# Antibody edits against an HTH arsR-type domain-containing protein

A lysine projects from a helix of this HTH arsR-type domain-containing protein, placing a positive charge beside an aspartate. The site also takes in a loop rich in nonpolar residues and the helix that follows it. All structures and binding outcomes described here are computed predictions, with no measurements behind them.

Target sequence: MMTVGSGLSSRQSKILNDFENELDVLTALADDKRQHLITLLCEHSREGLTVSEITRMMPITQPAVSHHLKILRKAGLVTYDKRGLESIYRLTLREPFERLEKNIHAMSVWIN

Starting antibody Fv: VH: EVTLKESGPALVKPTQTLTLTCTFSGFSLSTSGMGVGWIRQPPGKALEWLANIKGIGGKNYNPSLKNRLTISKDTSKNQVVLTMTNMDPVDTATYYCARLWWGYFAVWGQGTMVTVSS VL: DIQMTQSPSSLSASVGDRVTITCLASEDIYTQLAWYQQKPGKAPKLLIYAASNLESGVPSRFSGSGSGTDYTLTISSLQPEDFATYYCQQQLRSPLTFGGGTKVEIK

Modelled complex:
Amino acid sequence: MMTVGSGLSSRQSKILNDFENELDVLTALADDKRQHLITLLCEHSREGLTVSEITRMMPITQPAVSHHLKILRKAGLVTYDKRGLESIYRLTLREPFERLEKNIHAMSVWIN
Amino acid sequence: EVTLKESGPALVKPTQTLTLTCTFSGFSLSTSGMGVGWIRQPPGKALEWLANIKGIGGKNYNPSLKNRLTISKDTSKNQVVLTMTNMDPVDTATYYCARLWWGYFAVWGQGTMVTVSS
Amino acid sequence: DIQMTQSPSSLSASVGDRVTITCLASEDIYTQLAWYQQKPGKAPKLLIYAASNLESGVPSRFSGSGSGTDYTLTISSLQPEDFATYYCQQQLRSPLTFGGGTKVEIK
Repeated sequence: MMTVGSGLSSRQSKILNDFENELDVLTALADDKRQHLITLLCEHSREGLTVSEITRMMPITQPAVSHHLKILRKAGLVTYDKRGLESIYRLTLREPFERLEKNIHAMSVWIN
Repeated sequence: EVTLKESGPALVKPTQTLTLTCTFSGFSLSTSGMGVGWIRQPPGKALEWLANIKGIGGKNYNPSLKNRLTISKDTSKNQVVLTMTNMDPVDTATYYCARLWWGYFAVWGQGTMVTVSS
Repeated sequence: DIQMTQSPSSLSASVGDRVTITCLASEDIYTQLAWYQQKPGKAPKLLIYAASNLESGVPSRFSGSGSGTDYTLTISSLQPEDFATYYCQQQLRSPLTFGGGTKVEIK
């Protein structure tokens, strides 16, 4: 069923909107320091890592580590739990990556 | 000891393609955060970043030159190669390769002067 | 893109003087700033990374400070071998960008 005029169908509009909602994930992954942070958290997935521990493992400052973690957290790629006065960071990649995979697939089918 | 050395032509004609090779020793590109970058400096002017390549990670290009630059590596030879197309006299500069470490350039080669003239 | 504005563009000072060079970033760079020294005819040399960390082998008269958008390189007591051009560079993200340089001349 073709749409009248030059607008998008409801289905096409939803696919584009869902893809636009992935911008935070794509932006968060498009940085080598954040990619390294993800690698560190993978290597320590059982215990997680604090900002202080990450700072000792990377030759960048604690403000930069906190900045990158904030970007990852806003994209849903990490989370933290409190232990005393410290926050223990861990990866939460499953849902964001599954969502991105589905949206990329929908885009490829829509274009083909 | 970490060393890098640039090699390539000293003179290039306008419109030709420049190919520069950076031969390095004393470090491995397989280390996270490690790469090789290219920086140029026209005579009497400021430093300009061109591109970098990491062993783990990838390539980044100066967006003002993106369509003219290609960077590649040969880890078996400890070499990084920069290609810059459509050379112009304004591209006359000293070209440096440098070891990239977490966004900064810890060790630099001596540089190679490239003159672009008819 | 992150623009780096360096000031002054040049200065003259005497041996023993305290010298201060300023680098202003167009946005917060979270202390991700490097300083380089370049002597005439030579390649740049790393002095400081991450705003305040002194590279191994660099004399302690060099120091870096700053946060947010404002960064400073200080030479506490200028020596004859310190005449050079100094560059800042943001190390936060690509495209990596340099300041315009500060030429330090010894009177």

Binder residues carry H: for the heavy chain or L: for the light chain, and target residues have no prefix. Numbering is sequential along each chain.

In the starting design, the first baseline, that lysine, Lys33, meets CDR-L3 and H:Trp102. CDR-H3 covers Met58 and Pro59, CDR-L1 lies along the stretch from Ile60 to His67, and H:Lys54 forms a salt bridge with Asp32.

## L:Tyr30Gln

L:Tyr30, in CDR-L1, rests against Pro63, Ala64 and His67 and makes a backbone hydrogen bond to Thr61. With glutamine here, the mutant ranks lower than the baseline. It cannot be placed reliably on the target, perhaps because a flexible amide cannot cover the helix as a ring does.

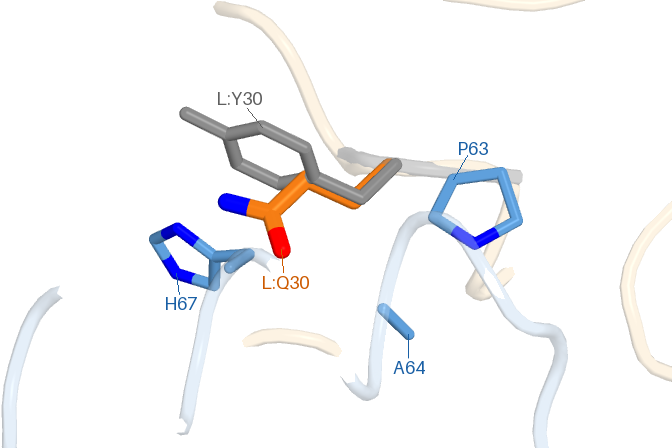
L:Tyr30Gln is overlaid on the baseline pose, with the old side chain gray, the new one orange, and target Pro63, Ala64 and His67 blue. The close-ups each come from a single predicted structure, whose polar contacts are dashed; only those that persist from model to model count as bonds in the text.

## H:Gly103Gln

This edit adds a side chain to a CDR-H3 glycine that has no steady target contact. The result ranks lower, and its binding geometry is uncertain. The loop may need glycine's small size or backbone freedom.

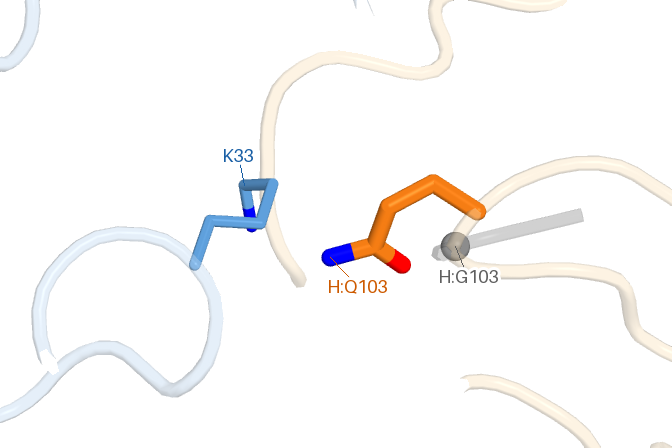
H:Gly103Gln is shown with Lys33.

## L:Tyr30Asp

Aspartate puts a short, charged group in place of the ring lying on Pro63, Ala64 and His67. The ranking falls. No dependable pose emerges, but a carboxylate is costly to strip of water and probably suits this largely nonpolar patch poorly.

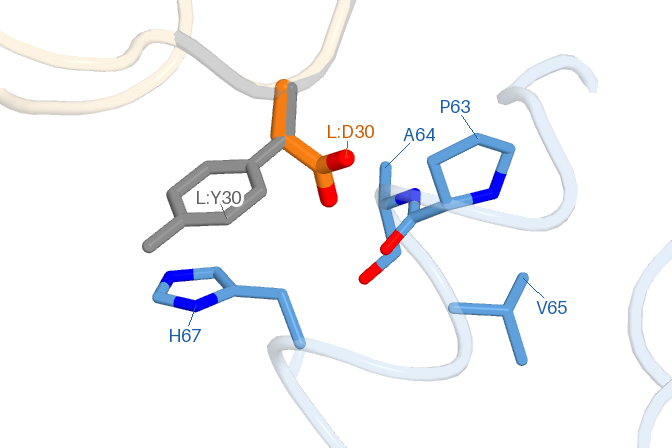
L:Tyr30Asp is overlaid on the baseline pose beside Pro63, Ala64, Val65 and His67.

## L:Tyr30Glu

Glutamate offers the same charge with a longer reach toward the tyrosine's helix partners. This mutant also ranks lower. Its placement is unresolved, and the extra methylene seems no substitute for an aromatic face.

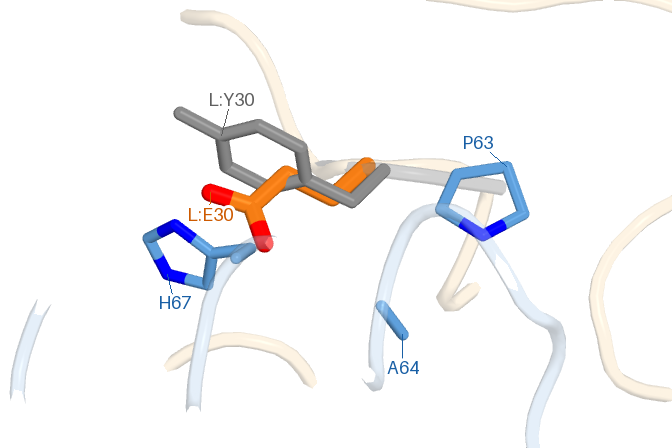
L:Tyr30Glu is overlaid on the baseline pose beside Pro63, Ala64 and His67.

## L:Gln91Arg

L:Gln91, in CDR-L3, makes a backbone hydrogen bond to Lys33. Arginine ranks below the baseline. The complex is too uncertain to read contacts from, though repulsion between arginine and the target lysine is a plausible cause.

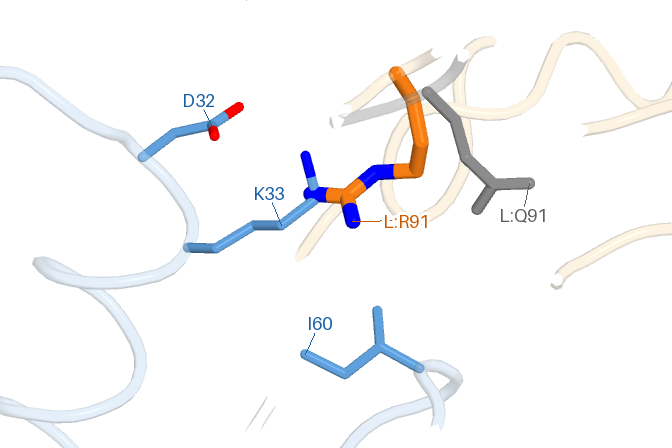
L:Gln91Arg is overlaid on the baseline pose with Asp32, Lys33 and Ile60.

## H:Tyr104Val

H:Tyr104 belongs to CDR-H3 but does not consistently touch the target. Changing it to valine lowers the ranking and leaves the pose in doubt. With no direct contact to lose, the effect may come through loop shape.

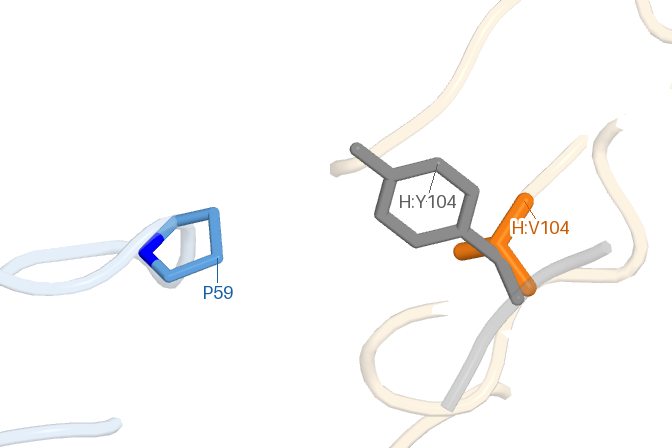
H:Tyr104Val is shown with Pro59.

## H:Tyr104Thr

Threonine brings a valine-like shape and a hydroxyl to the same noncontacting position. It too ranks lower, again without a trustworthy pose. Both residues branch at the beta carbon, which may constrain the backbone unfavorably.

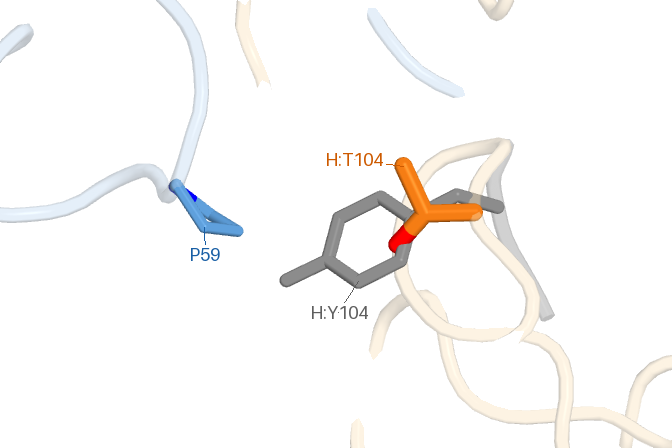
H:Tyr104Thr is shown with Pro59.

## H:Tyr104Asp

Here the same tyrosine, with no steady target partner, gives way to a small acid. The mutant ranks about level with the baseline, and tyrosine stays.

Aspartate makes no lasting contact either. Elsewhere, L:Gln32 gains packing against Thr61 and a hydrogen bond to its backbone, while H:Lys54 loses its packing against Asp32. The ring thus appears dispensable, and beta branching better explains the valine and threonine results.

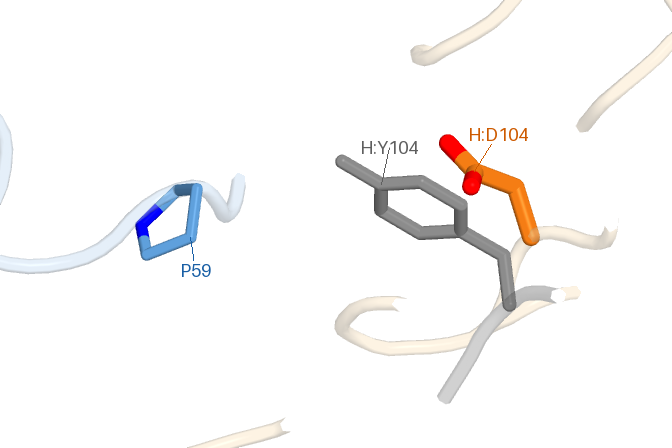
H:Tyr104Asp is shown with Pro59.

## L:Tyr30Thr

Threonine retains a hydroxyl but removes the ring that covers Pro63, Ala64 and His67. The mutant ranks lower and has no well-defined pose. All four replacements at this position lack a broad aromatic surface, which is probably what the helix favors.

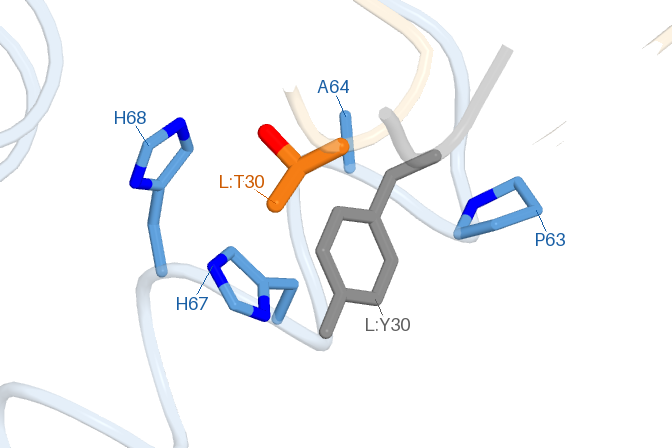
L:Tyr30Thr is shown with Pro63, Ala64, His67 and His68.

## L:Gln91Tyr

An aromatic side chain replaces the glutamine that has a backbone hydrogen bond to Lys33. This mutant ranks higher and becomes the baseline.

The backbone bond persists, while H:Ser32 loses a hydrogen bond to His36. These contacts do not explain the gain, although tyrosine might help support the binder's loops.

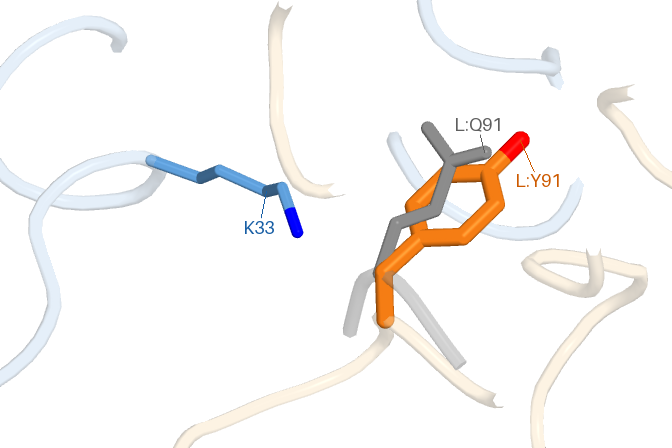
L:Gln91Tyr is shown with Lys33.

## L:Gln32Glu

In the new baseline, L:Gln32 of CDR-L1 hydrogen-bonds to Thr61 and touches Ala64. Glutamate has nearly the same shape but a negative charge. The mutant ranks far higher, and the edit is carried forward.

L:Glu32 forms a salt bridge with Lys33, accepts a hydrogen bond from the Thr61 backbone, and nestles against Ile60, Thr61 and Ala64. The likely advantage is that one side chain now both pairs with the lysine and holds the target loop.

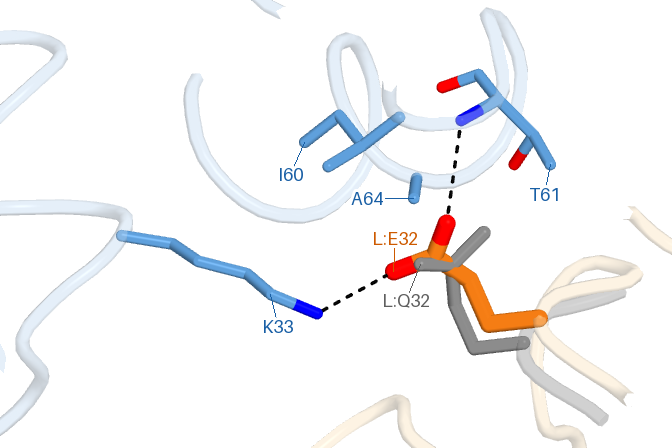
L:Gln32Glu is shown with Lys33, Ile60, Thr61 and Ala64.

## H:Trp101Leu

H:Trp101, in CDR-H3, lies against Pro59, and leucine offers a smaller nonpolar surface. The ranking drops sharply.

Leucine makes no steady contact. H:Trp102 also loses Met58 and Ile60, and L:Tyr30 loses its backbone bond to Thr61, although L:Glu32 gains packing with Lys33 and a hydrogen bond to His68. The indole against proline probably helps seat the whole target loop.

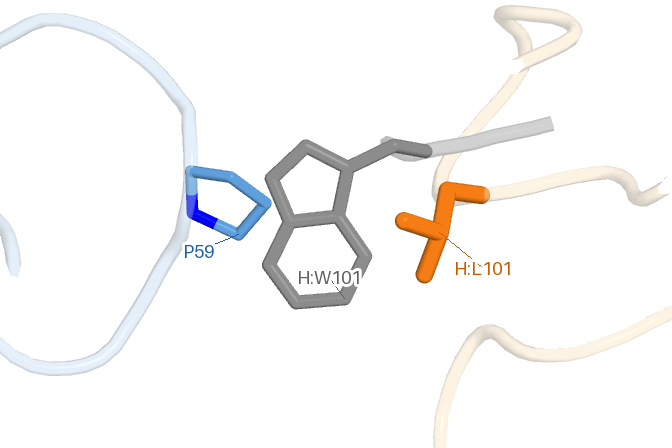
H:Trp101Leu is shown with Pro59.

## H:Trp102Ile

The neighboring H:Trp102 spans His36, Met58, Pro59 and Ile60. With isoleucine, the design ranks far below the baseline.

Isoleucine touches Lys33, His36 and Pro59 but misses Met58 and Ile60. L:Tyr30 loses Pro63, and both it and L:Glu32 lose backbone hydrogen bonds involving Thr61. New contacts of H:Ser32 with His36, H:Tyr104 with Pro59 and L:Glu32 with Lys33 do not compensate. Tryptophan's breadth seems to matter for how both chains sit.

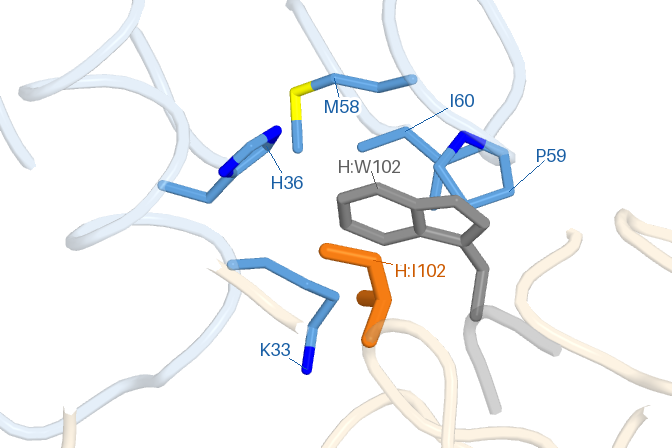
H:Trp102Ile is shown with Lys33, His36, Met58, Pro59 and Ile60.

## L:Thr31Leu

L:Thr31, in CDR-L1, hydrogen-bonds to Thr61, which a leucine side chain cannot do. The mutant ranks higher and takes over as the baseline.

Leucine fits against Thr61 and Pro63. Covering this nonpolar surface is probably worth more than a hydrogen bond that water could also supply.

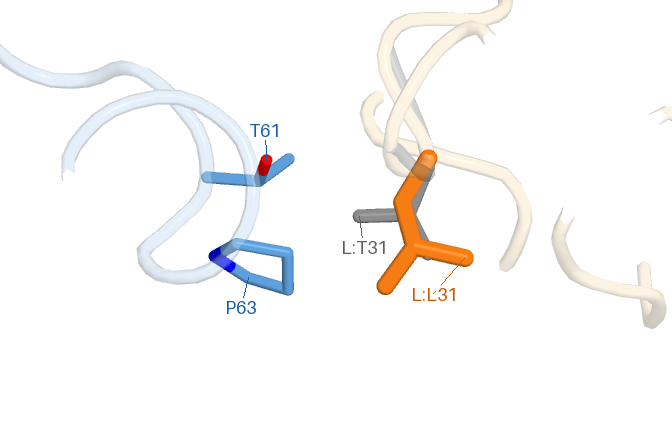
L:Thr31Leu is shown with Thr61 and Pro63.

## L:Glu32Gln

This edit neutralizes the glutamate that pairs with Lys33 and contacts Ile60, Thr61 and Ala64. The reversion ranks lower.

Glutamine still touches Ile60 and Ala64 and hydrogen-bonds to Thr61, but the salt bridge, the Thr61 packing and the bond to the Thr61 backbone disappear. This supports a specific role for the carboxylate.

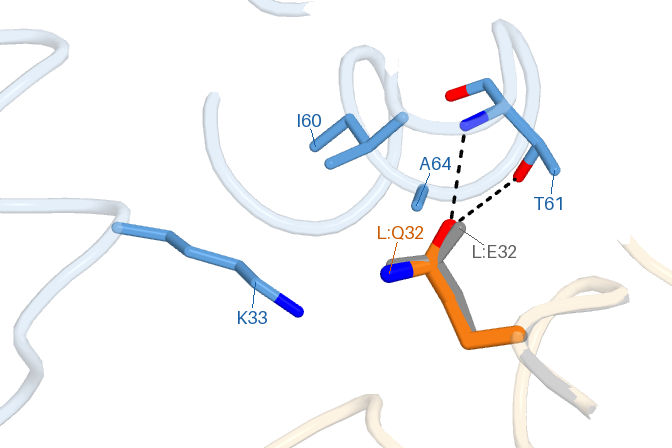
L:Glu32Gln is shown with Lys33, Ile60, Thr61 and Ala64.

## L:Leu92Phe

L:Leu92, in CDR-L3, leans on His67 in the baseline. Enlarging it to phenylalanine gives a lower ranking.

The ring reaches Ala64 and His68 as well as His67, so lost contacts do not account for the result. The rigid, bulkier group may fit awkwardly.

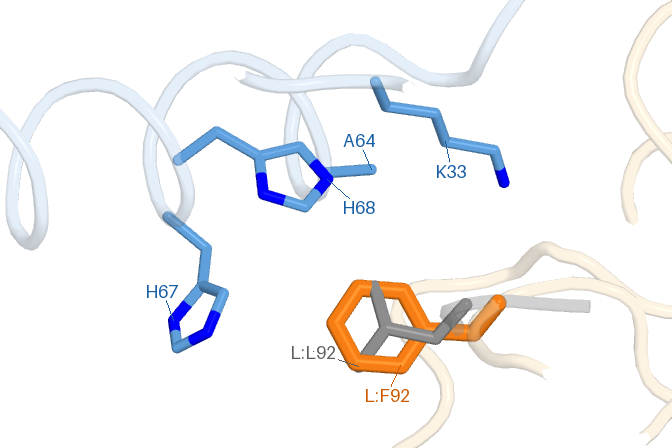
L:Leu92Phe is shown with Lys33, Ala64, His67 and His68.

## H:Ser32Thr

H:Ser32, in CDR-H1, now only grazes His36, and threonine adds a methyl group. The ranking is essentially unchanged, so serine stays. Threonine does settle against His36, but this contact apparently contributes little.

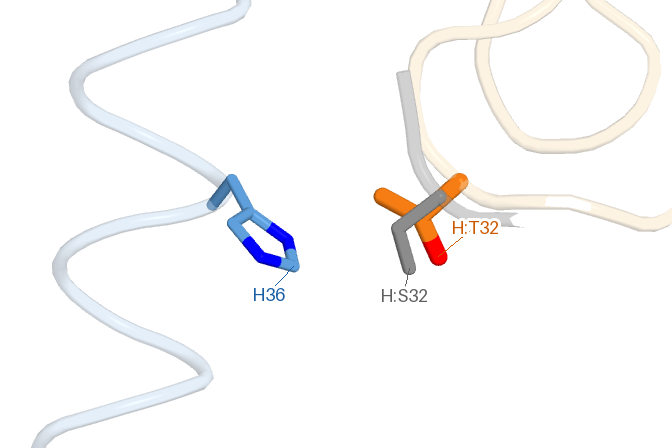
H:Ser32Thr is shown with His36.

## L:Tyr91Asp

Aspartate introduces a negative charge where L:Tyr91 makes its backbone hydrogen bond to Lys33. This mutant ranks lower than the baseline.

The backbone bond survives, but L:Glu32 loses its salt bridge with Lys33. A second acid may disturb the existing pair, and any structural support from tyrosine would also be gone.

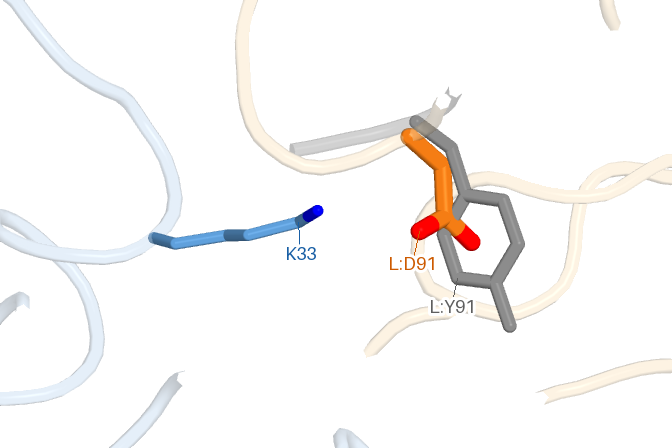
L:Tyr91Asp is shown with Lys33.

## The design with L:Thr31Leu, L:Gln32Glu and L:Gln91Tyr

The best design carries these three light-chain edits and an unchanged heavy chain. It ranks far higher than the start, and its interface is predicted with confidence.

Final sequence: VH: EVTLKESGPALVKPTQTLTLTCTFSGFSLSTSGMGVGWIRQPPGKALEWLANIKGIGGKNYNPSLKNRLTISKDTSKNQVVLTMTNMDPVDTATYYCARLWWGYFAVWGQGTMVTVSS VL: DIQMTQSPSSLSASVGDRVTITCLASEDIYLELAWYQQKPGKAPKLLIYAASNLESGVPSRFSGSGSGTDYTLTISSLQPEDFATYYCQQYLRSPLTFGGGTKVEIK

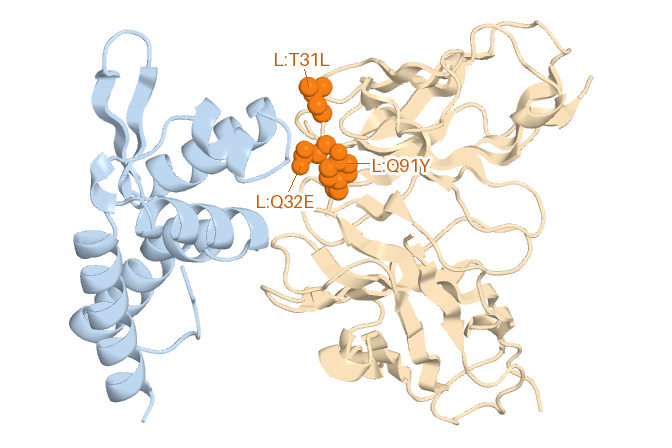
The final complex shows the target in pale blue and the binder in pale orange, with side chains that differ from the start as orange spheres.

## What this target wants from a binder

The predictions favor large aromatic side chains over the target's prolines: H:Trp101 and H:Trp102 around Pro59, and L:Tyr30 across Pro63, Ala64 and His67. Nonpolar L:Leu31 extends that cover over Thr61 and Pro63. They also favor specific charge pairs, above all L:Glu32 with Lys33. The H:Lys54 bridge to Asp32 is present too, though no edit tests it. At L:91, which binds Lys33 through a backbone hydrogen bond, tyrosine is preferred.

The computed rankings argue against shrinking the three contacting aromatics, neutralizing L:Glu32, placing either charge at L:91, or putting beta-branched residues at H:104. They also favor keeping glycine over glutamine at H:103, and leucine over the bulkier phenylalanine at L:92.